Nanobody variants against a DUF4160 domain-containing protein

Target sequence: MRVGAYKGYVISVFIRDEHCPPHVHVRGNGWDARFRFSFLDGDVELWDVEPERRQPPMAVLKEIRGAIMQRHYLARARRIWWEYLQTVCLENHSWDWEAREVLPGLLIQPGVYVIARARHDVVGQKTILNLVRAPGFVEIEL

Starting nanobody (both chains are numbered sequentially): DVQLVESGGGLVQPGGSLRLSCAASESSFRTDAMAWYRQGPGEQRELVAVITSSGNSNYADSVKGRFTISRDNAKNMVYLLMSNLRPEDTAVYYCNRDDGTPWGQGTQVTVSS

Here is the predicted structure of the unmutated complex.
């Protein structure tokens, strides 16, 4: 599914047999790059390029990263990923209530709550968390 | 709301084993983490184990290495295999998320010689 393009490079979310973390594919001339994105913030990271020997200059990859970080591209990437893959990739994570941050692992300790379910609110541009041992939910603005 | 029914408790000698079952009334249960809790006489309910929809799990320190939580999402079931049981494991056991979901009746486990 197409997210957009940057200087002729097509940016897509693949919707078949994809696994966490959330990511997009960018197809160039003879190469494919994967960039990780997040349902927690606007950060985007280069994951890899295949084949490595055909990797474009890092300056090109940094420009592409910046394009993906634009709000409308991220919103579209998140929408496609969520609608087709039905995960925000927060399995095996916990919420620190005081720090208001997501931590890796299923943590059984005071003030930290296992994430029972997580979803993406496309209209509201939020990530919604339901917690074990806490009523209600947590909203994370994106 | 999900309705949760616990079963499989009983009387067992120290060192024995039991397998508890939790049946959920709704298929939406398959997307959520679930937990086992226990409550001994005069005690507060405590978290014992937690399992995610994909099967990742963790345990309270008091039961690590002795208890195993598992799930069958196709049947909307969560299980707790309890091994090497001790008298202090005596409690009513409940499955829940403790997120406002109504509690079931629980299942009594008694470890006594």
């Amino acid at each position: 599914m197409r997210v957009g393009a940057y200087k002729g490079y097509v940016i897509s979310v693949f919707i078949r047999d994809e696994h966490c973390p959330p990511h997009v594919h960018v197809r160039g001339n003879g190469w494919d790059a994967r960039f990780r994105f997040s349902f927690l913030d606007g950060d985007v990271e280069l994951w890899d390029v295949e084949p490595e020997r055909r990797q474009p200059p890092m300056a090109v990859l940094k420009e592409i990263r910046g394009a993906i970080m634009q709000r409308h591209y991220l919103a579209r990437a998140r929408r496609i990923w969520w609608e087709y893959l039905q995960t925000v990739c927060l399995e095996n994570h916990s919420w620190d209530w005081e720090a208001r941050e997501v931590l890796p692992g299923l943590l059984i300790q005071p003030g930290v709550y296992v994430i029972a379910r997580a979803r993406h609110d496309v209209v509201g541009q939020k990530t919604i968390l339901n917690l074990v041992r806490a009523p209600g939910f947590v909203e994370i603005e994106l | 709301d999900v309705q949760l029914v616990e079963s499989g408790g009983g009387l067992v000698q120290p060192g024995g084993s039991l397998r508890l079952s939790c049946a959920a009334s709704e298929s939406s249960f398959r997307t959520d983490a679930m937990a086992w809790y226990r409550q001994g006489p005069g005690e507060q309910r405590e978290l014992v184990a937690v399992i995610t929809s994909s099967g990742n799990s963790n345990y309270a320190d008091s039961v690590k290495g002795r208890f195993t939580i598992s799930r069958d999402n196709a049947k909307n079931m969560v299980y707790l295999l309890m091994s090497n049981l001790r008298p202090e494991d005596t409690a009513v056991y409940y499955c829940n998320r403790d997120d406002g979901t109504p509690w079931g009746q629980g299942t009594q486990v008694t470890v006594s010689s």

All structures and rankings here are computed predictions of the interface, and none has been tested experimentally.

1. Changing binder aspartate 99 to serine, in CDR3, ranks about level with the starting design, which remains the reference. The aspartate only grazes the target around Leu131 and Ala134, whereas the serine residue hydrogen bonds to target Arg133 and Ala134. Meanwhile, binder Asp98 gives up its backbone bond to that alanine and binder Leu47 leaves Arg133, so gains and losses may cancel.

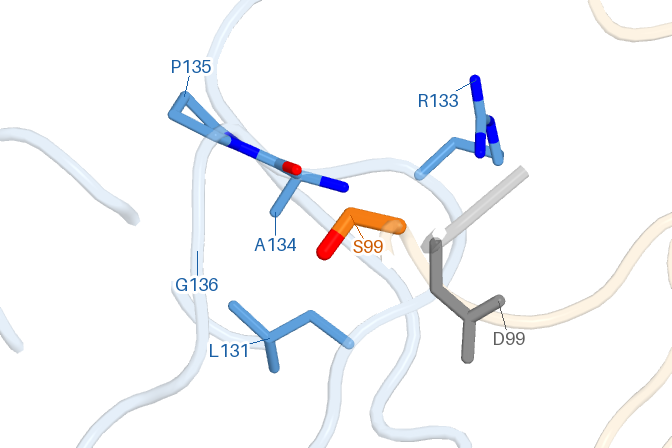
Binder aspartate 99 (gray, old) to serine (orange, new), with target residues including Leu131, Arg133 and Ala134 in blue. The close-ups each come from a single predicted structure, whose polar contacts are dashed; some don't hold up in repeat predictions, and the text doesn't count them.

2. The CDR3 replacement arginine 97 to glycine ranks better and becomes the reference. The arginine's backbone bond to target Arg133 disappears in this model, and the glycine has little contact. In CDR1, binder Thr31 and Asp32 engage target Ala116, although Asp32 loses its salt bridge to target Arg117. These trades do not clearly explain the gain, but shedding a long, positive side chain plausibly helps against a surface with arginines of its own.

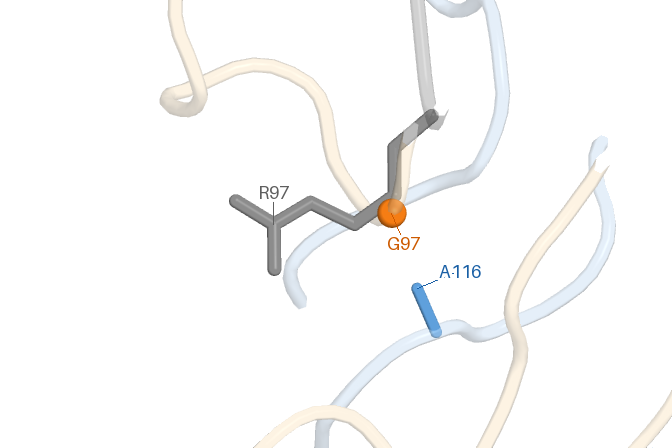
Arginine 97 to glycine, shown with target Ala116.

3. With threonine 52 to serine in CDR2, the design ranks better and is carried forward. Both residues hydrogen bond to target Asn92 and rest against target Leu106. The differences lie elsewhere: binder Asp32 recovers its salt bridge to target Arg117, binder Arg30 moves away from that like charge, and binder Asn96 meets target Arg133, while the recent Ala116 contacts fade. Dropping a methyl group while keeping the hydroxyl may let the nanobody settle more comfortably.

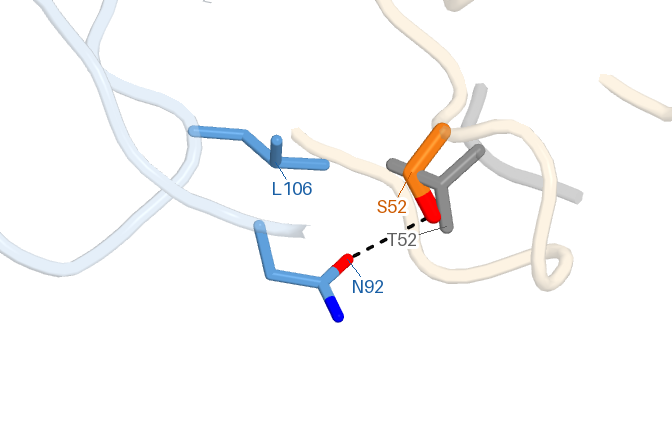
Threonine 52 to serine beside target Asn92 and Leu106.

4. Taking CDR3 aspartate 98 to glutamate leaves the ranking essentially unchanged, and the reference stays. Either acid forms a salt bridge with target Arg117. The longer glutamate also reaches target Asn130, but that extra contact appears to add little.

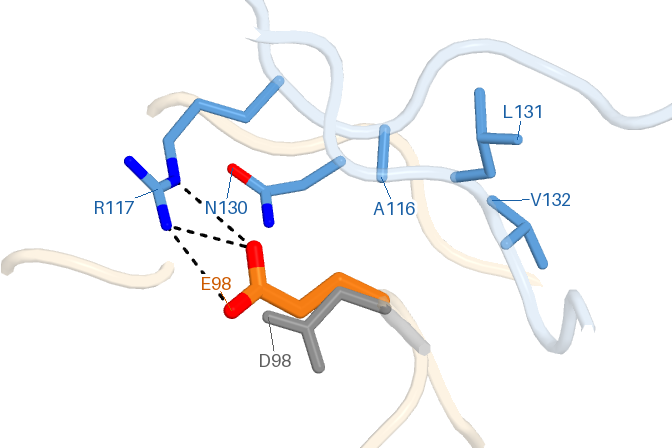
Aspartate 98 to glutamate, with target Arg117 and Asn130 among the nearby residues.

5. The variant with asparagine 58 to methionine, in CDR2, ranks far worse and is dropped. The asparagine lies against target Leu106 and hydrogen bonds to its backbone. With methionine, no reliable binding arrangement is predicted, so there are no new contacts to compare. Methionine cannot donate that hydrogen bond, which suggests the polar anchor matters more than added hydrophobic surface, even beside a leucine.

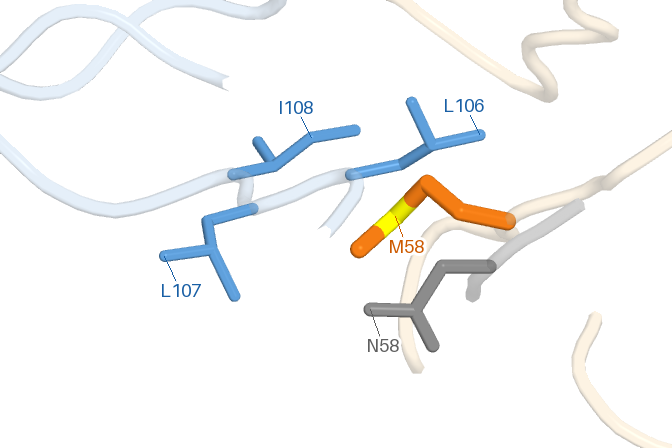
Asparagine 58 to methionine next to target Leu106, Leu107 and Ile108.

6. Aspartate 98 to threonine ranks about the same as the reference and is not kept. The position loses its salt bridge to target Arg117 and contacts target Asn130 instead. Since aspartate, glutamate and threonine fare alike, the charge here seems dispensable, perhaps because binder Asp32 also pairs with that arginine.

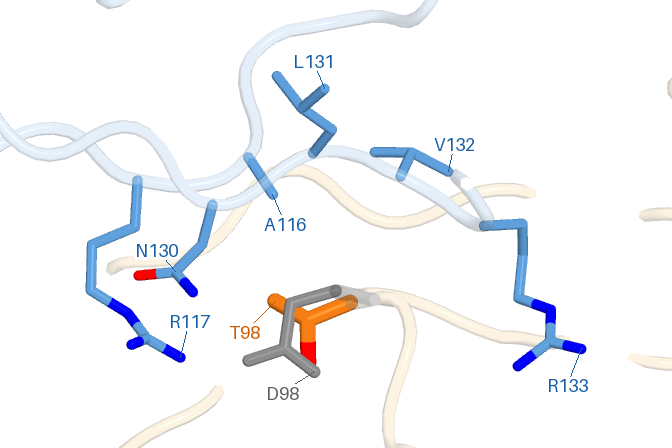
Aspartate 98 to threonine near target Arg117, Asn130 and Leu131.

7. In CDR1, threonine 31 to aspartate makes no real difference to the ranking, so threonine stays. Both residues sit at the fringe of target Ala116 and Arg117. An acid near an arginine looks attractive, but no salt bridge forms.

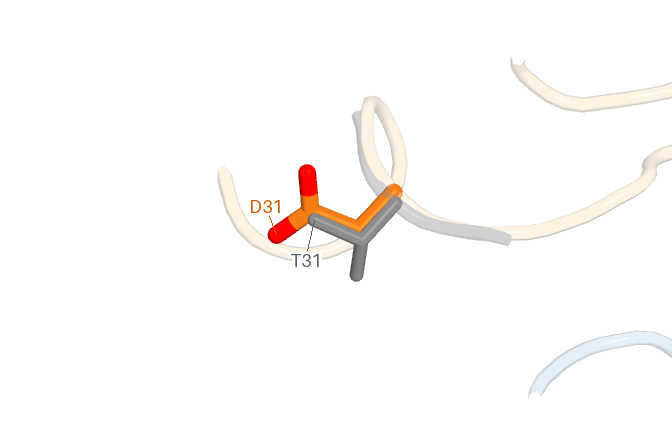
Threonine 31 to aspartate, with no target residue close enough to draw.

8. Replacing aspartate 99 with phenylalanine yields a similar ranking, and the reference holds. In the current reference, the aspartate hydrogen bonds to target Asn130 and Leu131. Phenylalanine keeps the backbone pairing with Leu131, adds a backbone bond to target Arg133, and lies along target Ala134, Gly136 and Phe137. Binder Asp98 takes over the bond to Asn130, which may help offset the lost polar side chain.

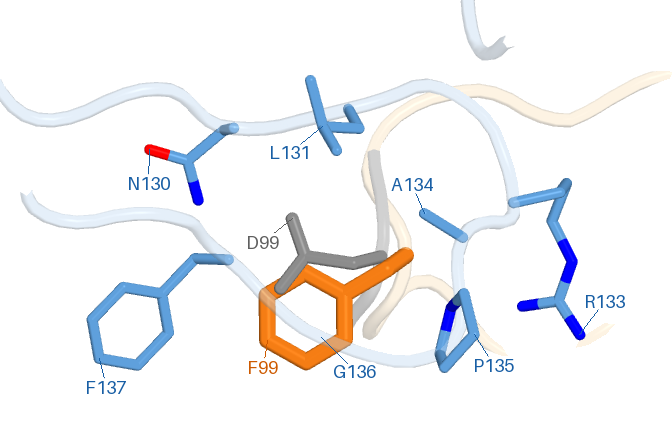
Aspartate 99 to phenylalanine among target Asn130, Leu131, Arg133, Ala134 and Phe137.

9. Asparagine 96 to tyrosine, at the base of CDR3, ranks worse and is set aside. Both side chains press against target Arg133. With the ring present, however, binder Gly97 loses the backbone bond it makes to Arg133 in the current reference, and binder Asn58 no longer packs against target Leu106. The added bulk probably nudges the nanobody out of position.

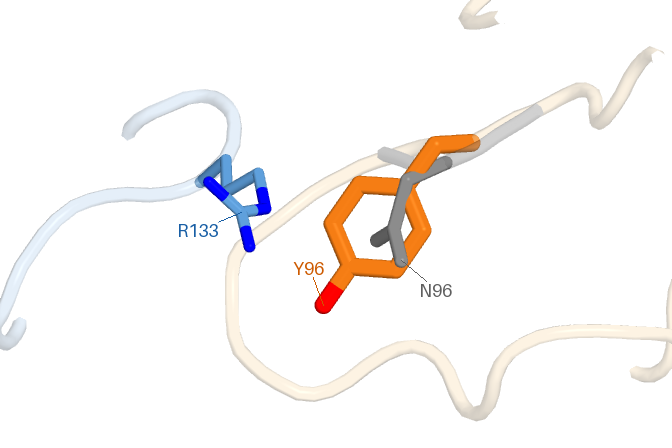
Asparagine 96 to tyrosine beside target Arg133.

10. After the CDR2 replacement serine 57 to leucine, the design ranks worse, so serine is retained. Neither residue does more than brush target Leu106, yet binder Ser52 and Asn56 both lose their hydrogen bonds to target Asn92. Position 57 may therefore matter through the shape of the loop that presents those neighbors.

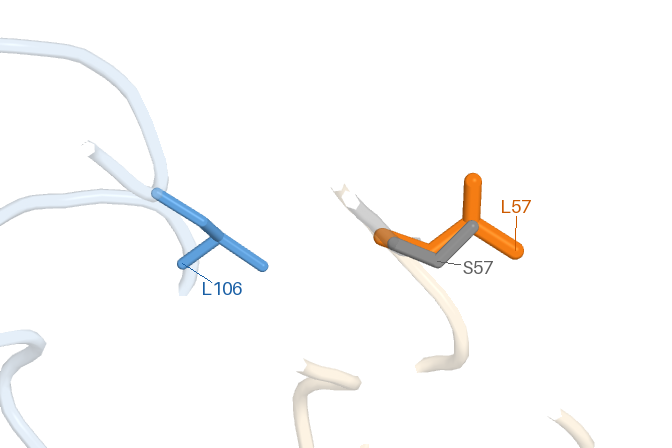
Serine 57 to leucine near target Leu106.

11. Glycine 97 to valine ranks on a par with the reference and is not adopted. Valine makes only glancing contact with the target and lacks the backbone bond to target Arg133. Binder Asn96 and Trp103 also leave that arginine while binder Leu47 joins it, and binder Asp99 loses its backbone pairing with target Leu131. The contacts do not explain why this costs so little, but the result suggests that the earlier gain came from removing arginine rather than from anything unique to glycine.

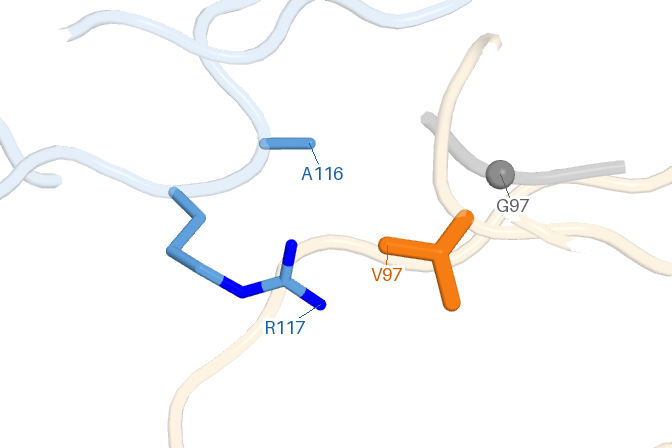
Glycine 97 to valine, shown with target Ala116 and Arg117.

12. Aspartate 99 to serine, now alongside binder Ser52 and Gly97, ranks better and gives a new reference. Serine gives up the aspartate's side-chain bonds to target Asn130 and Leu131 but preserves the backbone pairing with Leu131. It adds a backbone bond to target Arg133 and nestles against Arg133 and Ala134. Phenylalanine makes the same backbone bonds without a gain, so a small side chain may simply fit more closely. Because this replacement is neutral in the starting design, its benefit appears to depend on one or both of the earlier changes.

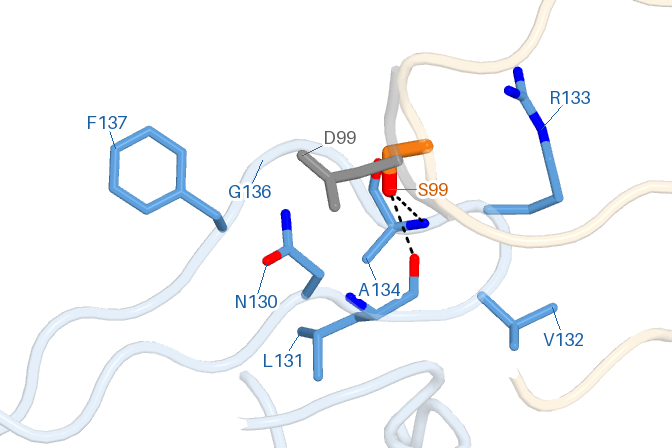
Aspartate 99 to serine amid target Asn130, Leu131, Arg133 and Ala134.

13. The ranking hardly moves with arginine 30 to serine in CDR1, and the reference is unchanged. Neither residue makes a lasting contact with the target. Removing this positive charge presumably does little because it no longer sits close to target Arg117.

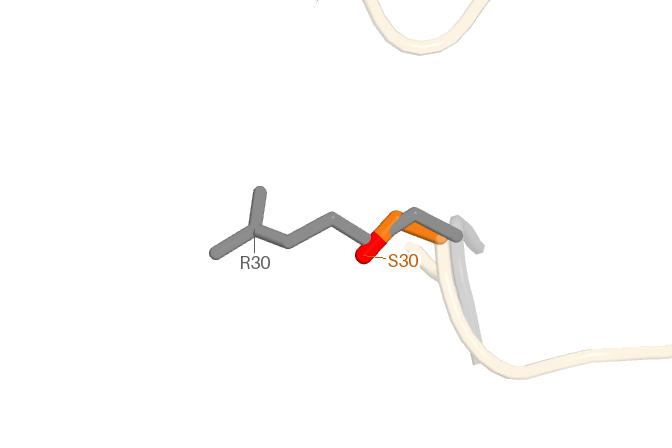
Arginine 30 to serine, with no target residue near enough to show.

14. A variant carrying serine 54 to threonine in CDR2 ranks much the same and is not carried forward. Both residues hydrogen bond to target Asn92. Threonine also touches target Glu91, so there seems to be room for its methyl group but no reward.

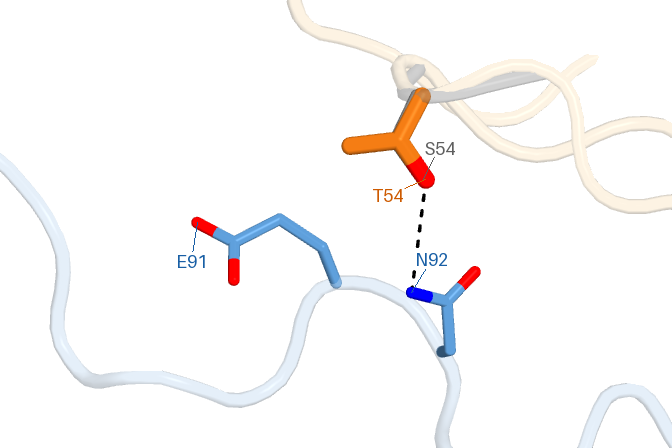
Serine 54 to threonine beside target Glu91 and Asn92.

15. Serine 52 to tyrosine ranks far worse and is discarded. Tyrosine still contacts target Leu106 and reaches target Glu91, but the hydrogen bond to target Asn92 is gone. Binder Asp32 and Asp98 also lose their salt bridges to target Arg117. Given that serine outranks threonine here, the likely reading is a tight spot where bulk disturbs the wider interface.

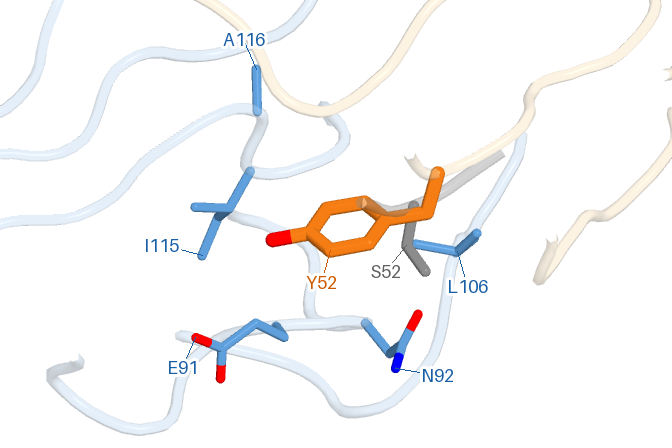
Serine 52 to tyrosine near target Glu91, Asn92 and Leu106.

16. With alanine 35 to tyrosine at the end of CDR1, the design ranks far worse, and alanine stays. The alanine scarcely reaches target Val132, whereas tyrosine contacts both Val132 and Arg133, and binder Tyr37 gains a hydrogen bond to that arginine. In exchange, binder Asn96, Gly97 and Ser99 lose packing or hydrogen bonds with Arg133. The ring probably takes up space that CDR3 needs to lie against this target strand.

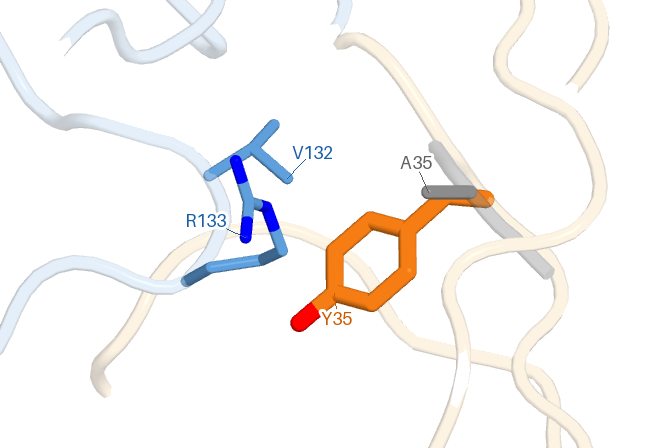
Alanine 35 to tyrosine against target Val132 and Arg133.

The best design overall is variant 12, which combines threonine 52 to serine, arginine 97 to glycine and aspartate 99 to serine. It ranks far better than the start, and its interface is predicted with confidence.

Final nanobody: DVQLVESGGGLVQPGGSLRLSCAASESSFRTDAMAWYRQGPGEQRELVAVISSSGNSNYADSVKGRFTISRDNAKNMVYLLMSNLRPEDTAVYYCNGDSGTPWGQGTQVTVSS

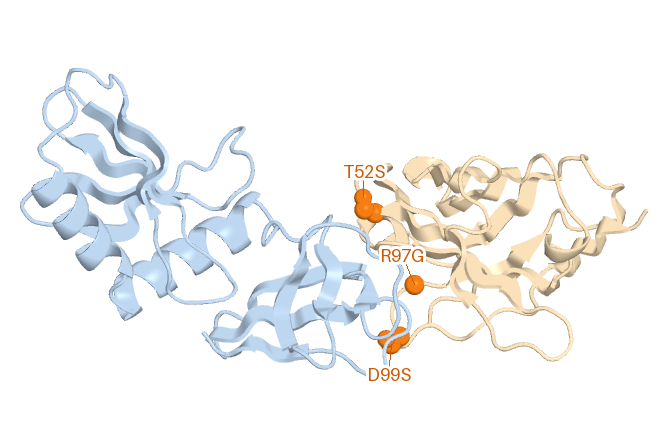
The final complex, with the target in pale blue, the binder in pale orange and the changed side chains as orange spheres.

For this target, the predictions favor a CDR3 that lies close along target residues 131 to 134 and bonds through its backbone. That means a small, uncharged binder residue at 97 (glycine or valine) and serine at 99, with binder Tyr37, Asn96 and Trp103 packed around target Arg133. In CDR2, they favor compact polar side chains: binder Ser52, Ser54 and Asn56 bond to target Asn92, and binder Asn58 holds the backbone of target Leu106.

The modelled interface also uses binder Leu47 and Val50 to cover target Ile108, binder Ala33 to pair with target Ala116, and binder Asp32 to meet target Arg117, though none of these positions is varied here. Binder positions 30, 31 and 98 tolerate the replacements tried. The choices to avoid are arginine at 97, tyrosine at 35, 52 or 96, leucine at 57 and methionine at 58, since added bulk in these places tends to disrupt the predicted contacts already present.